Engineer: Which surface of the target does the binder cover?

Analyst: A patch of strands and neighbouring loops on a DUF3833 domain-containing protein from Rhodobacterales. All the structures and binding outcomes here are computed, and none is measured.

Engineer: The target sequence, possibly one domain of that protein, is: MLKRLPDPPAAFDDKTGSMTFDLRQHLSGSIKSEGVIFGPTGRLVSRFVADMEGEWDGNRGQLREAFRFASGATEQRCWSITLRDDGRYTATAGDIIGQAGGVIEGTSVKSLYRLKLGADAGNHIVSVEDWMYLSESGVILNRSKFRKFGIKVGELFATLRPVSGTPSSDL

The starting minibinder, 63 residues long, is: MLSDEELFDIIAEAVKEYLKDNGGSLPDPEEAREFFRDLAEILRDLYGFSDDQIDAILRRFAQ

Predicted structure:
């Protein structure tokens, strides 16, 4: 069967050729996220908002996320991120099995990890292919694909929007 | 809203990928039962198929 969506290209945006995704810059300070989650059949199954806070000390960072779902459920995740010299990073969080790996290329970030879903989703452990795309406005477009047994089990789309008045460069 | 044939195709894809990861054959019968049990849970919990629908289609794979 043909794929529903193509895989994102590795590098494609001439308009942002001078811009690069920098986690210390673009995942720093206060960030608002709004998102939707689609089930494997393409139906909308969840909506959320999140308040995020990014803090960095050299190559190490913390990204705290406080999710509020339309169901009324809440969830928190704190990423501990370690940047590497070659445009790669590693990260851990409480609901991540083992370690997440990420690569930064131009205005794109790709991350792969295993996520333990909540009780509402049966506590399943799924593989996540997580993409972030920096836009010219500074908004990050986030797309994640969830798989188990090699089959699609869900997809997430979100925006990450910096909140004005939280300058990360004043330190 | 998904048909029995769509469910069959999803299960067939999962079995194909599992076999690739395990050298082209299912492991012993107990490991195979565990795989199908876990797959059935995904189909129920995340796809929303009924247990009756899943059971009926999984019997076709026992053929």
């Amino acid at each position: 069967m043909l794929k529903r969506l193509p895989d994102p290209p590795a590098a494609f945006d001439d308009k942002t050729g001078s811009m690069t995704f920098d986690l210390r810059q673009h995942l720093s300070g206060s960030i608002k996220s709004e998102g939707v989650i689609f089930g494997p059949t393409g139906r909308l199954v969840s909506r959320f908002v999140a308040d995020m806070e990014g803090e960095w000390d050299g190559n190490r960072g913390q990204l705290r996320e406080a999710f509020r779902f339309a169901s009324g459920a809440t969830e928190q995740r704190c990423w501990s991120i370690t940047l590497r010299d070659d445009g790669r990073y590693t990260a851990t969080a409480g609901d991540i099995i083992g370690q997440a790996g990420g690569v930064i290329e131009g205005t794109s970030v790709k991350s792969l990890y295993r996520l333990k879903l909540g009780a509402d989703a049966g506590n399943h452990i799924v593989s996540v292919e997580d993409w972030m795309y920096l836009s010219e406005s500074g908004v990050i477009l986030n797309r994640s694909k969830f798989r188990k047994f090699g089959i699609k089990v869900g997809e997430l789309f979100a925006t990450l929007r910096p909140v004005s008045g939280t300058p990360s460069s004043d330190l | 809203m998904l048909s029995d044939e769509e469910l069959f195709d999803i299960i067939a894809e999962a079995v194909k990928e599992y076999l690739k990861d395990n050298g082209g054959s299912l492991p012993d019968p107990e490991e195979a039962r565990e795989f199908f049990r876990d797959l059935a849970e995904i189909l129920r919990d995340l796809y929303g198929f009924s247990d009756d629908q899943i059971d009926a289609i999984l019997r076709r794979f026992a053929q």

How do they meet?

Analyst: Mostly through the binder's second helix. Its Phe35, Asp38, Leu39 and Ile42 gather around target Phe149, Asp45 hydrogen bonds to target His124, and Leu46 lies against target Leu117, His124 and Val153. Binder Tyr47 touches target Pro40 and hydrogen bonds to the backbone of target Lys152. In the first helix, Glu13 and Ala14 meet target Ile151, while binder Leu2, in a loop, rests on target Thr41.

Engineer: With that as the baseline, what does E17A+L39A+L46I do?

Analyst: Computed binding goes down, and the binder has no reliable placement. The alanines remove Leu39's packing against target Phe149 and Glu17's faint touch on target Phe149 and Gly150, while isoleucine moves the branch at position 46 nearer the backbone. Poorer nonpolar packing is a plausible cause, but no single mutation can be blamed.

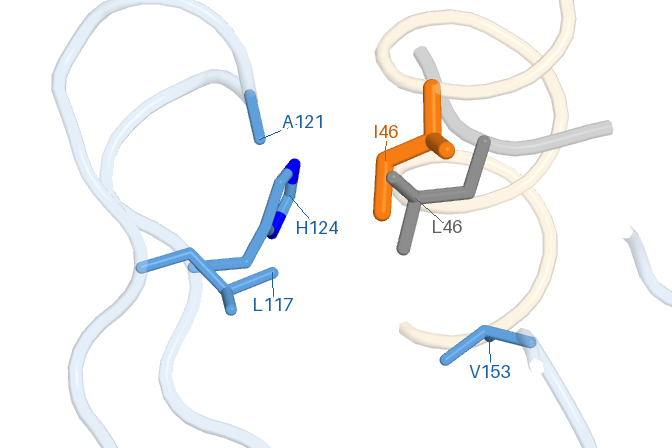
L46I, with the old side chain gray, the new one orange, and target Leu117, Ala121, His124 and Val153 blue. Dashes in these pictures mark polar contacts in a single prediction; the text follows the consensus of the predictions, so the two can differ.

Engineer: What about I42V, in the second helix?

Analyst: Computed binding goes up, making this the baseline. Valine is one carbon smaller, yet meets target His124, Lys148 and Phe149 just as isoleucine does. It may fit that space more comfortably, though the unchanged contacts do not explain the gain.

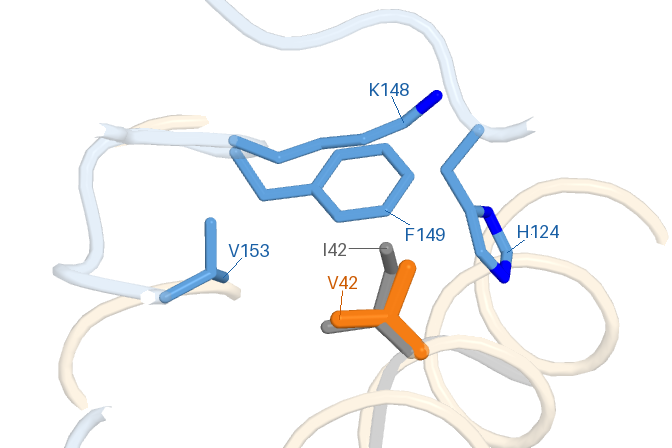
I42V beside target His124, Lys148, Phe149 and Val153.

Engineer: How does I10L+F36L fare?

Analyst: Computed binding holds about level, so the baseline stays. Binder Leu10 settles against target Ile151, which Ile10 only grazes, but binder Ala14 loses its contact with that residue, and the effects may cancel. Position 36 has no lasting target contact with either side chain.

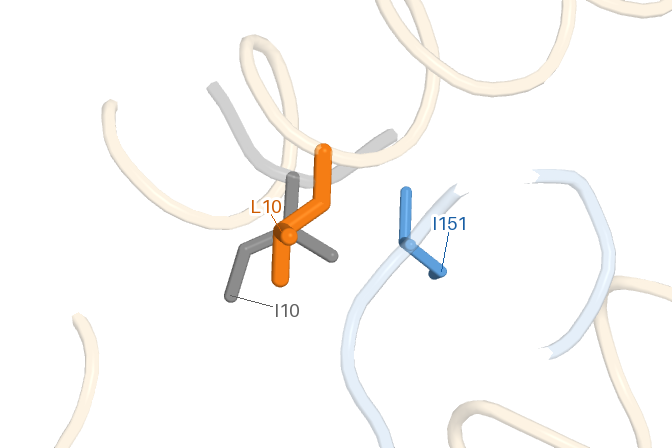
I10L beside target Ile151.

Engineer: And F35L+L39N?

Analyst: Computed binding goes down sharply, leaving no dependable pose. In the baseline, both binder residues press against target Phe149. This step removes an aromatic ring and puts a polar amide in place of a leucine, which probably spoils the hydrophobic cover for that target ring.

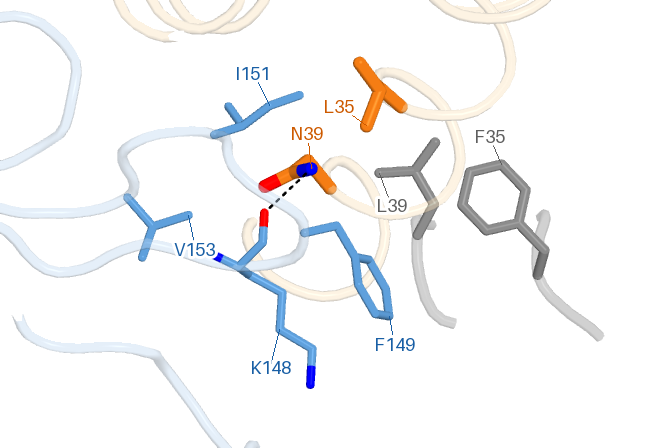
F35L+L39N near target Lys148, Phe149, Ile151 and Val153.

Engineer: What comes of L2I+D45E+L46D?

Analyst: It sends computed binding down, and the pose becomes uncertain. Baseline Leu46 sits among target Leu117, Ala121, His124 and Val153, a largely nonpolar site where a carboxylate would be costly to bury. The other mutations could also disturb Asp45's hydrogen bond to target His124 and Leu2's contact with target Thr41.

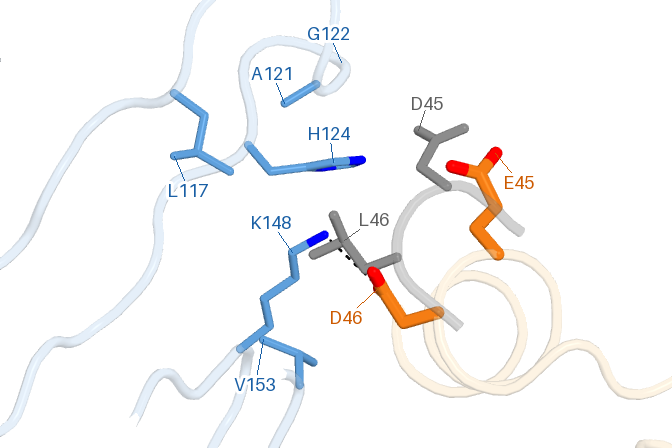
D45E+L46D near target Leu117, Ala121, His124 and Val153.

Engineer: Does E41D change anything?

Analyst: Computed binding is essentially unchanged, and the mutation is not kept. Either acid only brushes target His124, so shortening this second-helix side chain seems to cost little. Binder Glu17 picks up a contact with target Gly150, to no evident benefit.

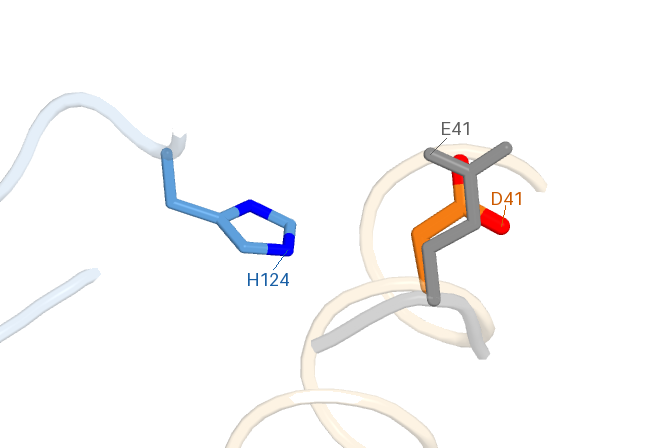
E41D beside target His124.

Engineer: Where does I10L+V42I+D45I lead?

Analyst: Computed binding goes far down, with no trustworthy placement. The step undoes the favourable valine and replaces binder Asp45 with a side chain unable to hydrogen bond to target His124. Both may contribute, although neither is separated from the mutation at position 10, beside target Ile151.

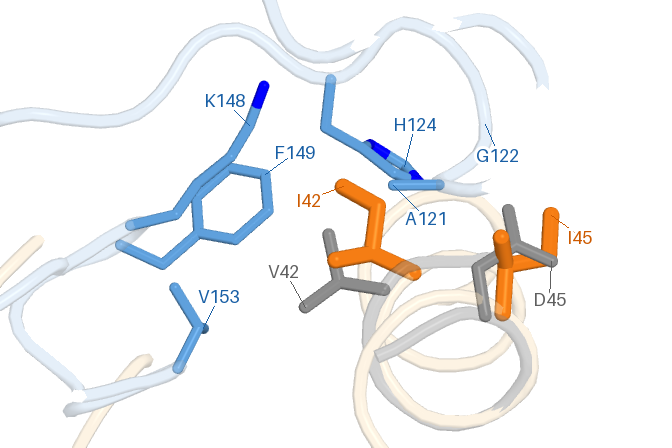
V42I+D45I laid onto the earlier design's pose, near target His124, Lys148, Phe149 and Val153.

Engineer: What happens with L2H+E17Y+Y47V?

Analyst: Computed binding goes down, and no clear pose emerges. Valine lacks the reach and hydroxyl of binder Tyr47, which meets target Pro40 and Ile151 and bonds to the Lys152 backbone. That loss is a likely factor, but the new rings at binder positions 2 and 17, near target Thr41 and Phe149 respectively, could matter too.

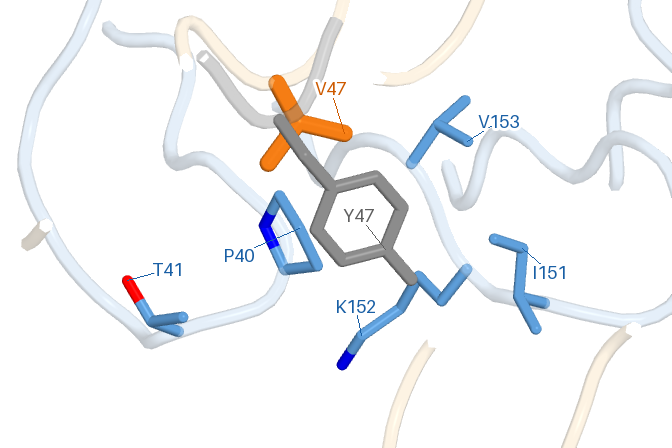
Y47V near target Pro40, Thr41, Ile151 and Lys152.

Engineer: And A32F, in the second helix?

Analyst: Computed binding stays about where it is, as does the baseline. Neither alanine nor the much larger phenylalanine makes steady contact with the target, so the added hydrophobic surface apparently goes unused. Elsewhere, binder Ile10 gains packing against target Ile151.

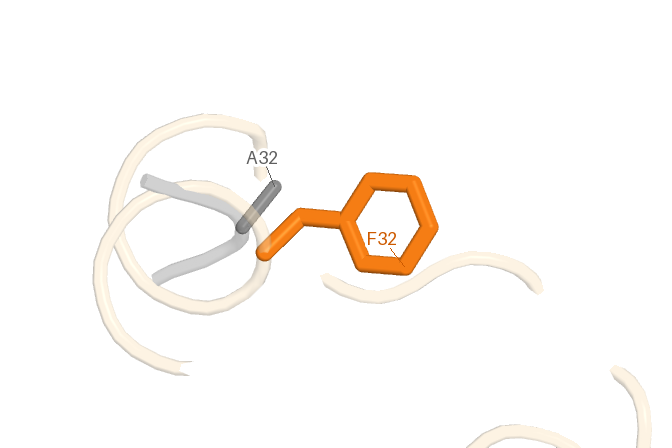
A32F, with no target residue close enough to draw.

Engineer: What does L46K do?

Analyst: Computed binding goes down, and the binder shifts. Lys46 leaves the leucine's site around target Leu117 and Val153, instead touching target Pro40 and Ile151 and hydrogen bonding to the backbones of Pro40 and Lys152. Binder Val42 gains target Ile151 and Val153, but binder Leu2, Glu13 and Ala14 lose their contacts. This lone mutation suggests that the original site suits a charge poorly, and that new hydrogen bonds need not repay lost packing.

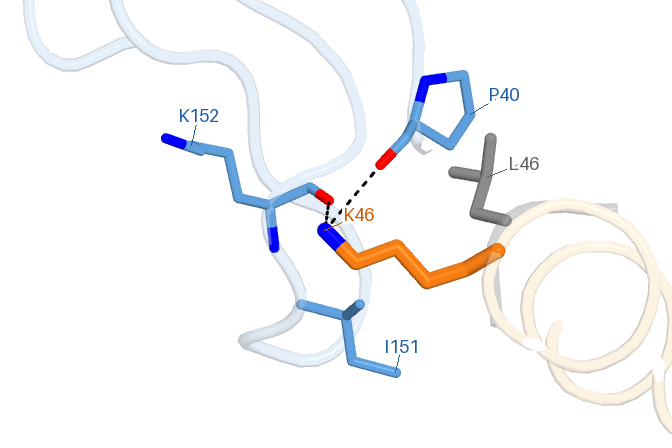
L46K with the old binder laid onto the new pose, near target Pro40, Ile151 and Lys152.

Engineer: How about E13D+F35K+Y47F?

Analyst: This step takes computed binding down and leaves the placement unresolved. Phe47 keeps a ring but lacks the hydroxyl that presumably bonds to the backbone of target Lys152. Lys35 puts a charge where a ring meets target Phe149, and Asp13 has less reach toward target Ile151. Any of these could be responsible.

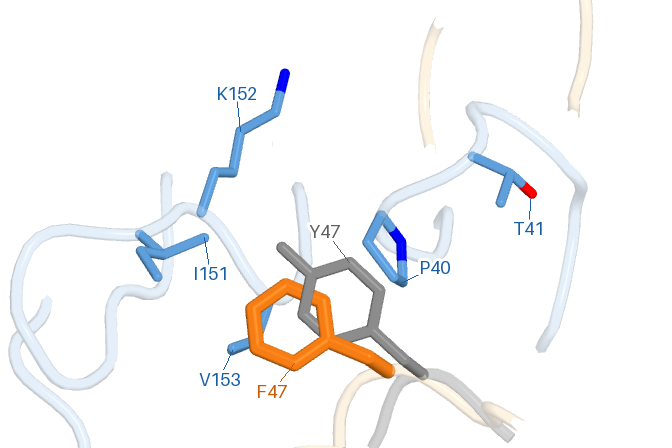
Y47F near target Pro40, Thr41, Ile151 and Lys152.

Engineer: What follows from I10V+L39F+D45T?

Analyst: Computed binding goes down steeply, without a credible pose. Phenylalanine may crowd the space Leu39 fills against target Phe149, threonine may not reproduce Asp45's hydrogen bond to target His124, and valine shortens a side chain that scarcely reaches target Ile151. Their separate shares are unknown.

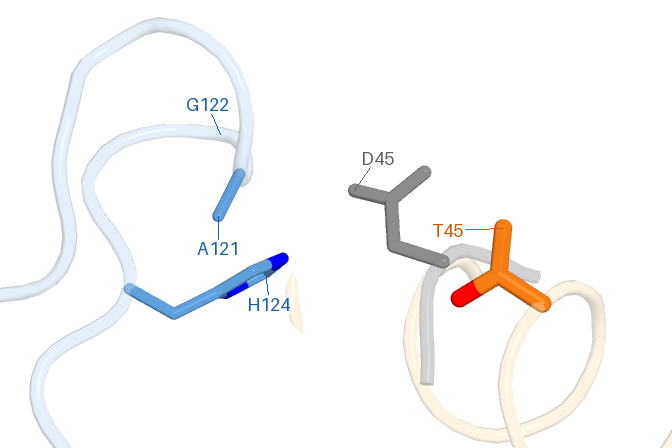
D45T beside target Ala121, Gly122 and His124.

Engineer: And V42D+Y47T?

Analyst: Computed binding goes down a long way, and the binder cannot be placed with confidence. Aspartate brings a charge to where Val42 nestles against target His124, Lys148 and Phe149. Threonine is probably too short to replace Tyr47 against target Pro40 and the Lys152 backbone.

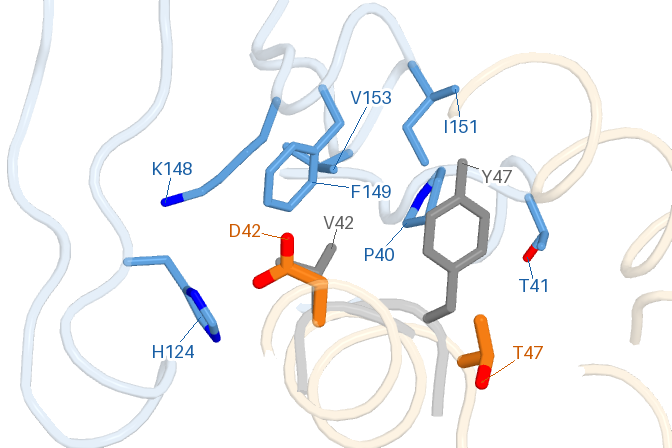
V42D+Y47T laid onto the earlier design's pose, near target Pro40, His124, Lys148 and Phe149.

Engineer: What is the effect of D38S?

Analyst: Computed binding hardly moves, so the mutation is left behind. Serine lies against target Phe149 as aspartate does, which suggests that this contact does not need a negative charge.

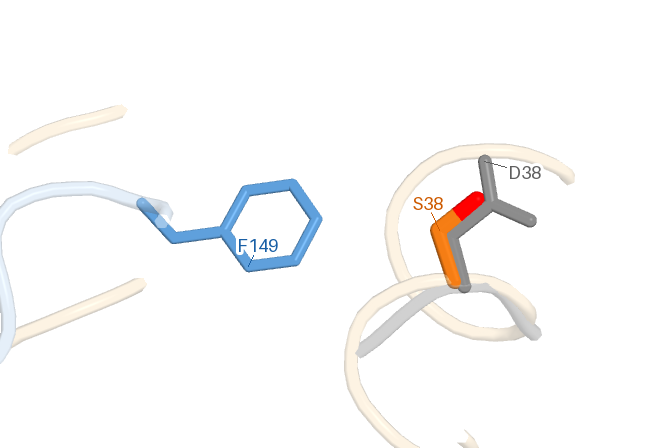
D38S beside target Phe149.

Engineer: What about D38E+L46F?

Analyst: Computed binding goes up, and both mutations join the baseline. Binder Phe46 keeps target Leu117, His124 and Val153 and trades Ala121 for Pro40, while Glu38 stays on target Phe149. The gain comes even though binder Val42 loses target His124 and binder Tyr47 loses target Ile151. The larger ring may fill the nonpolar site better, but its effect is not isolated from that of Glu38.

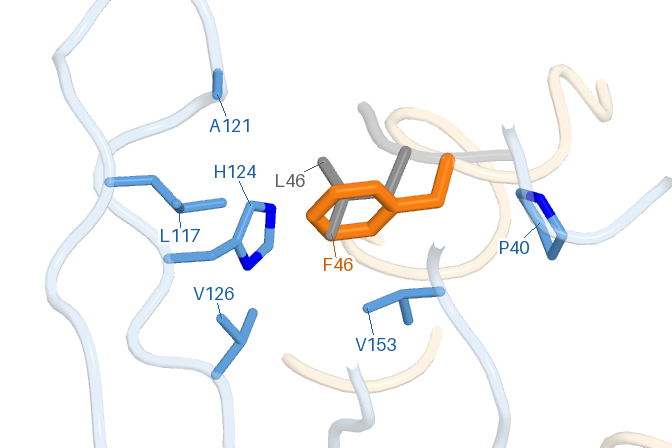
L46F among target Pro40, Leu117, Ala121, His124, Val126 and Val153.

Engineer: How does E13K, in the first helix, turn out?

Analyst: There is no real change in computed binding, and the baseline keeps Glu13. Both side chains rest on target Ile151, so the contact probably uses their carbon stems, whichever charge sits at the tip.

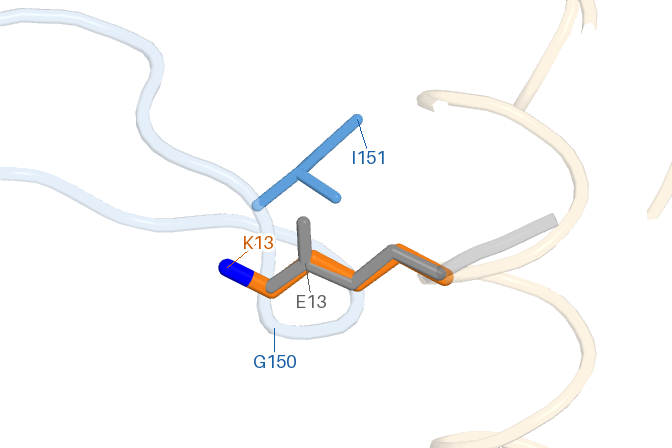
E13K beside target Gly150 and Ile151.

Engineer: And I10L+N22R?

Analyst: With this pair computed binding goes up, and both are carried forward. Leu10 meets target Ile151, as Ile10 does by now, and binder Glu17 gains packing against target Phe149. Position 22, also in the first helix, has no steady target contact before or after. Leucine and arginine both favour helices more than the residues they replace, which may help, but I10L gives no gain alongside F36L earlier and cannot take the credit alone.

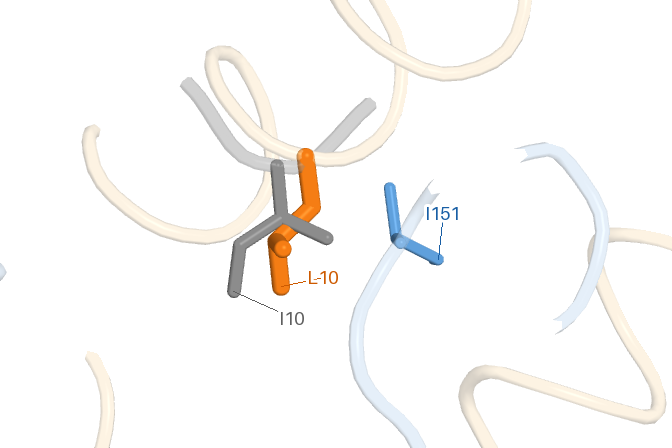
I10L next to target Ile151.

Engineer: What does E13K+F36L+I57Q give?

Analyst: Computed binding goes up, and this becomes the baseline. Lys13 keeps the contact with target Ile151, which binder Val42 now also reaches. Position 36 and the third helix's position 57 make no lasting target contact in either form. E13K and F36L each appear in earlier neutral steps, so I57Q, the combination or the changed baseline may matter. The contacts do not settle which.

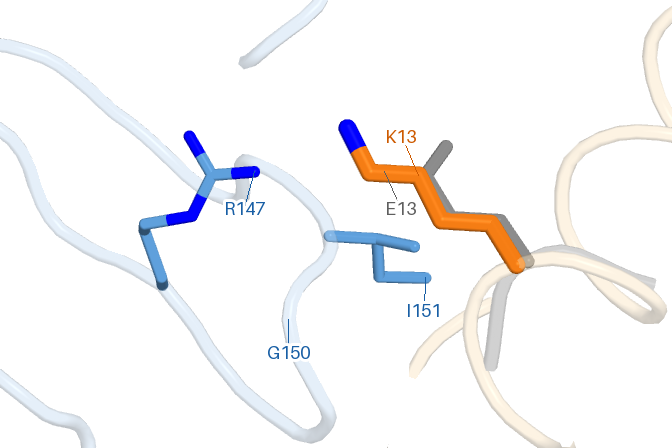
E13K near target Arg147, Gly150 and Ile151.

Engineer: What happens with D9N+D28S?

Analyst: Computed binding remains much the same, and neither mutation is kept. Each removes a negative charge, one in the first helix and one in a loop, at positions that do not steadily engage the target before or after.

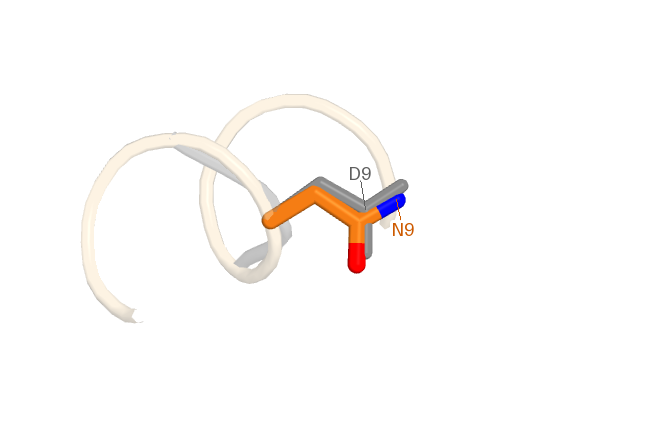
D9N, with no target residue near enough to be drawn.

Engineer: Which design comes out best overall?

Analyst: The one carrying I10L+E13K+N22R+F36L+D38E+I42V+L46F+I57Q. Its computed binding is far above that of the start, and its predicted interface is confident.

Its sequence is: MLSDEELFDLIAKAVKEYLKDRGGSLPDPEEAREFLRELAEVLRDFYGFSDDQIDAQLRRFAQ

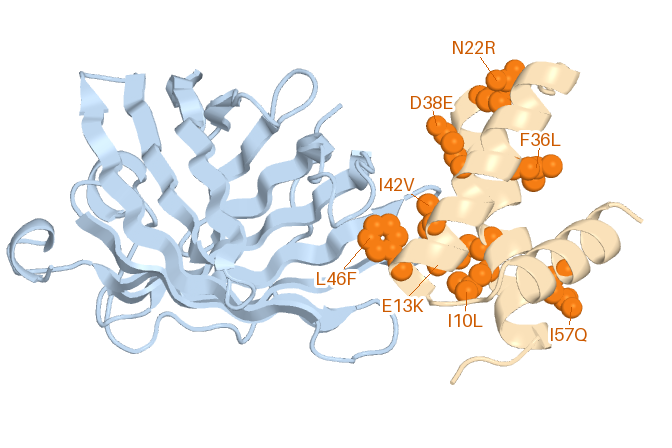
The whole final complex, with the target pale blue, the binder pale orange, and side chains that differ from the start as orange spheres.

Engineer: So what does this target want from a binder?

Analyst: The predictions favour a helix with a well-fitted hydrophobic face. Binder Phe35, Leu39 and a compact Val42 cover target Phe149, and a large nonpolar residue at 46, phenylalanine in the best design, meets target Pro40, Leu117, His124 and Val153. Beside them, Asp45 hydrogen bonds to target His124 and Tyr47 to the backbone of target Lys152. Binder Leu10 and Lys13 add packing against target Ile151, with Leu2 and Glu17 extending the interface. Position 13 accepts either charge, and 38 accepts serine or an acid.

The predictions disfavour a charge at binder position 46. They also argue against polar or charged residues at 35, 39 and 42, resizing Leu39, and replacing Asp45 or Tyr47, though those warnings rest on steps that combine several mutations.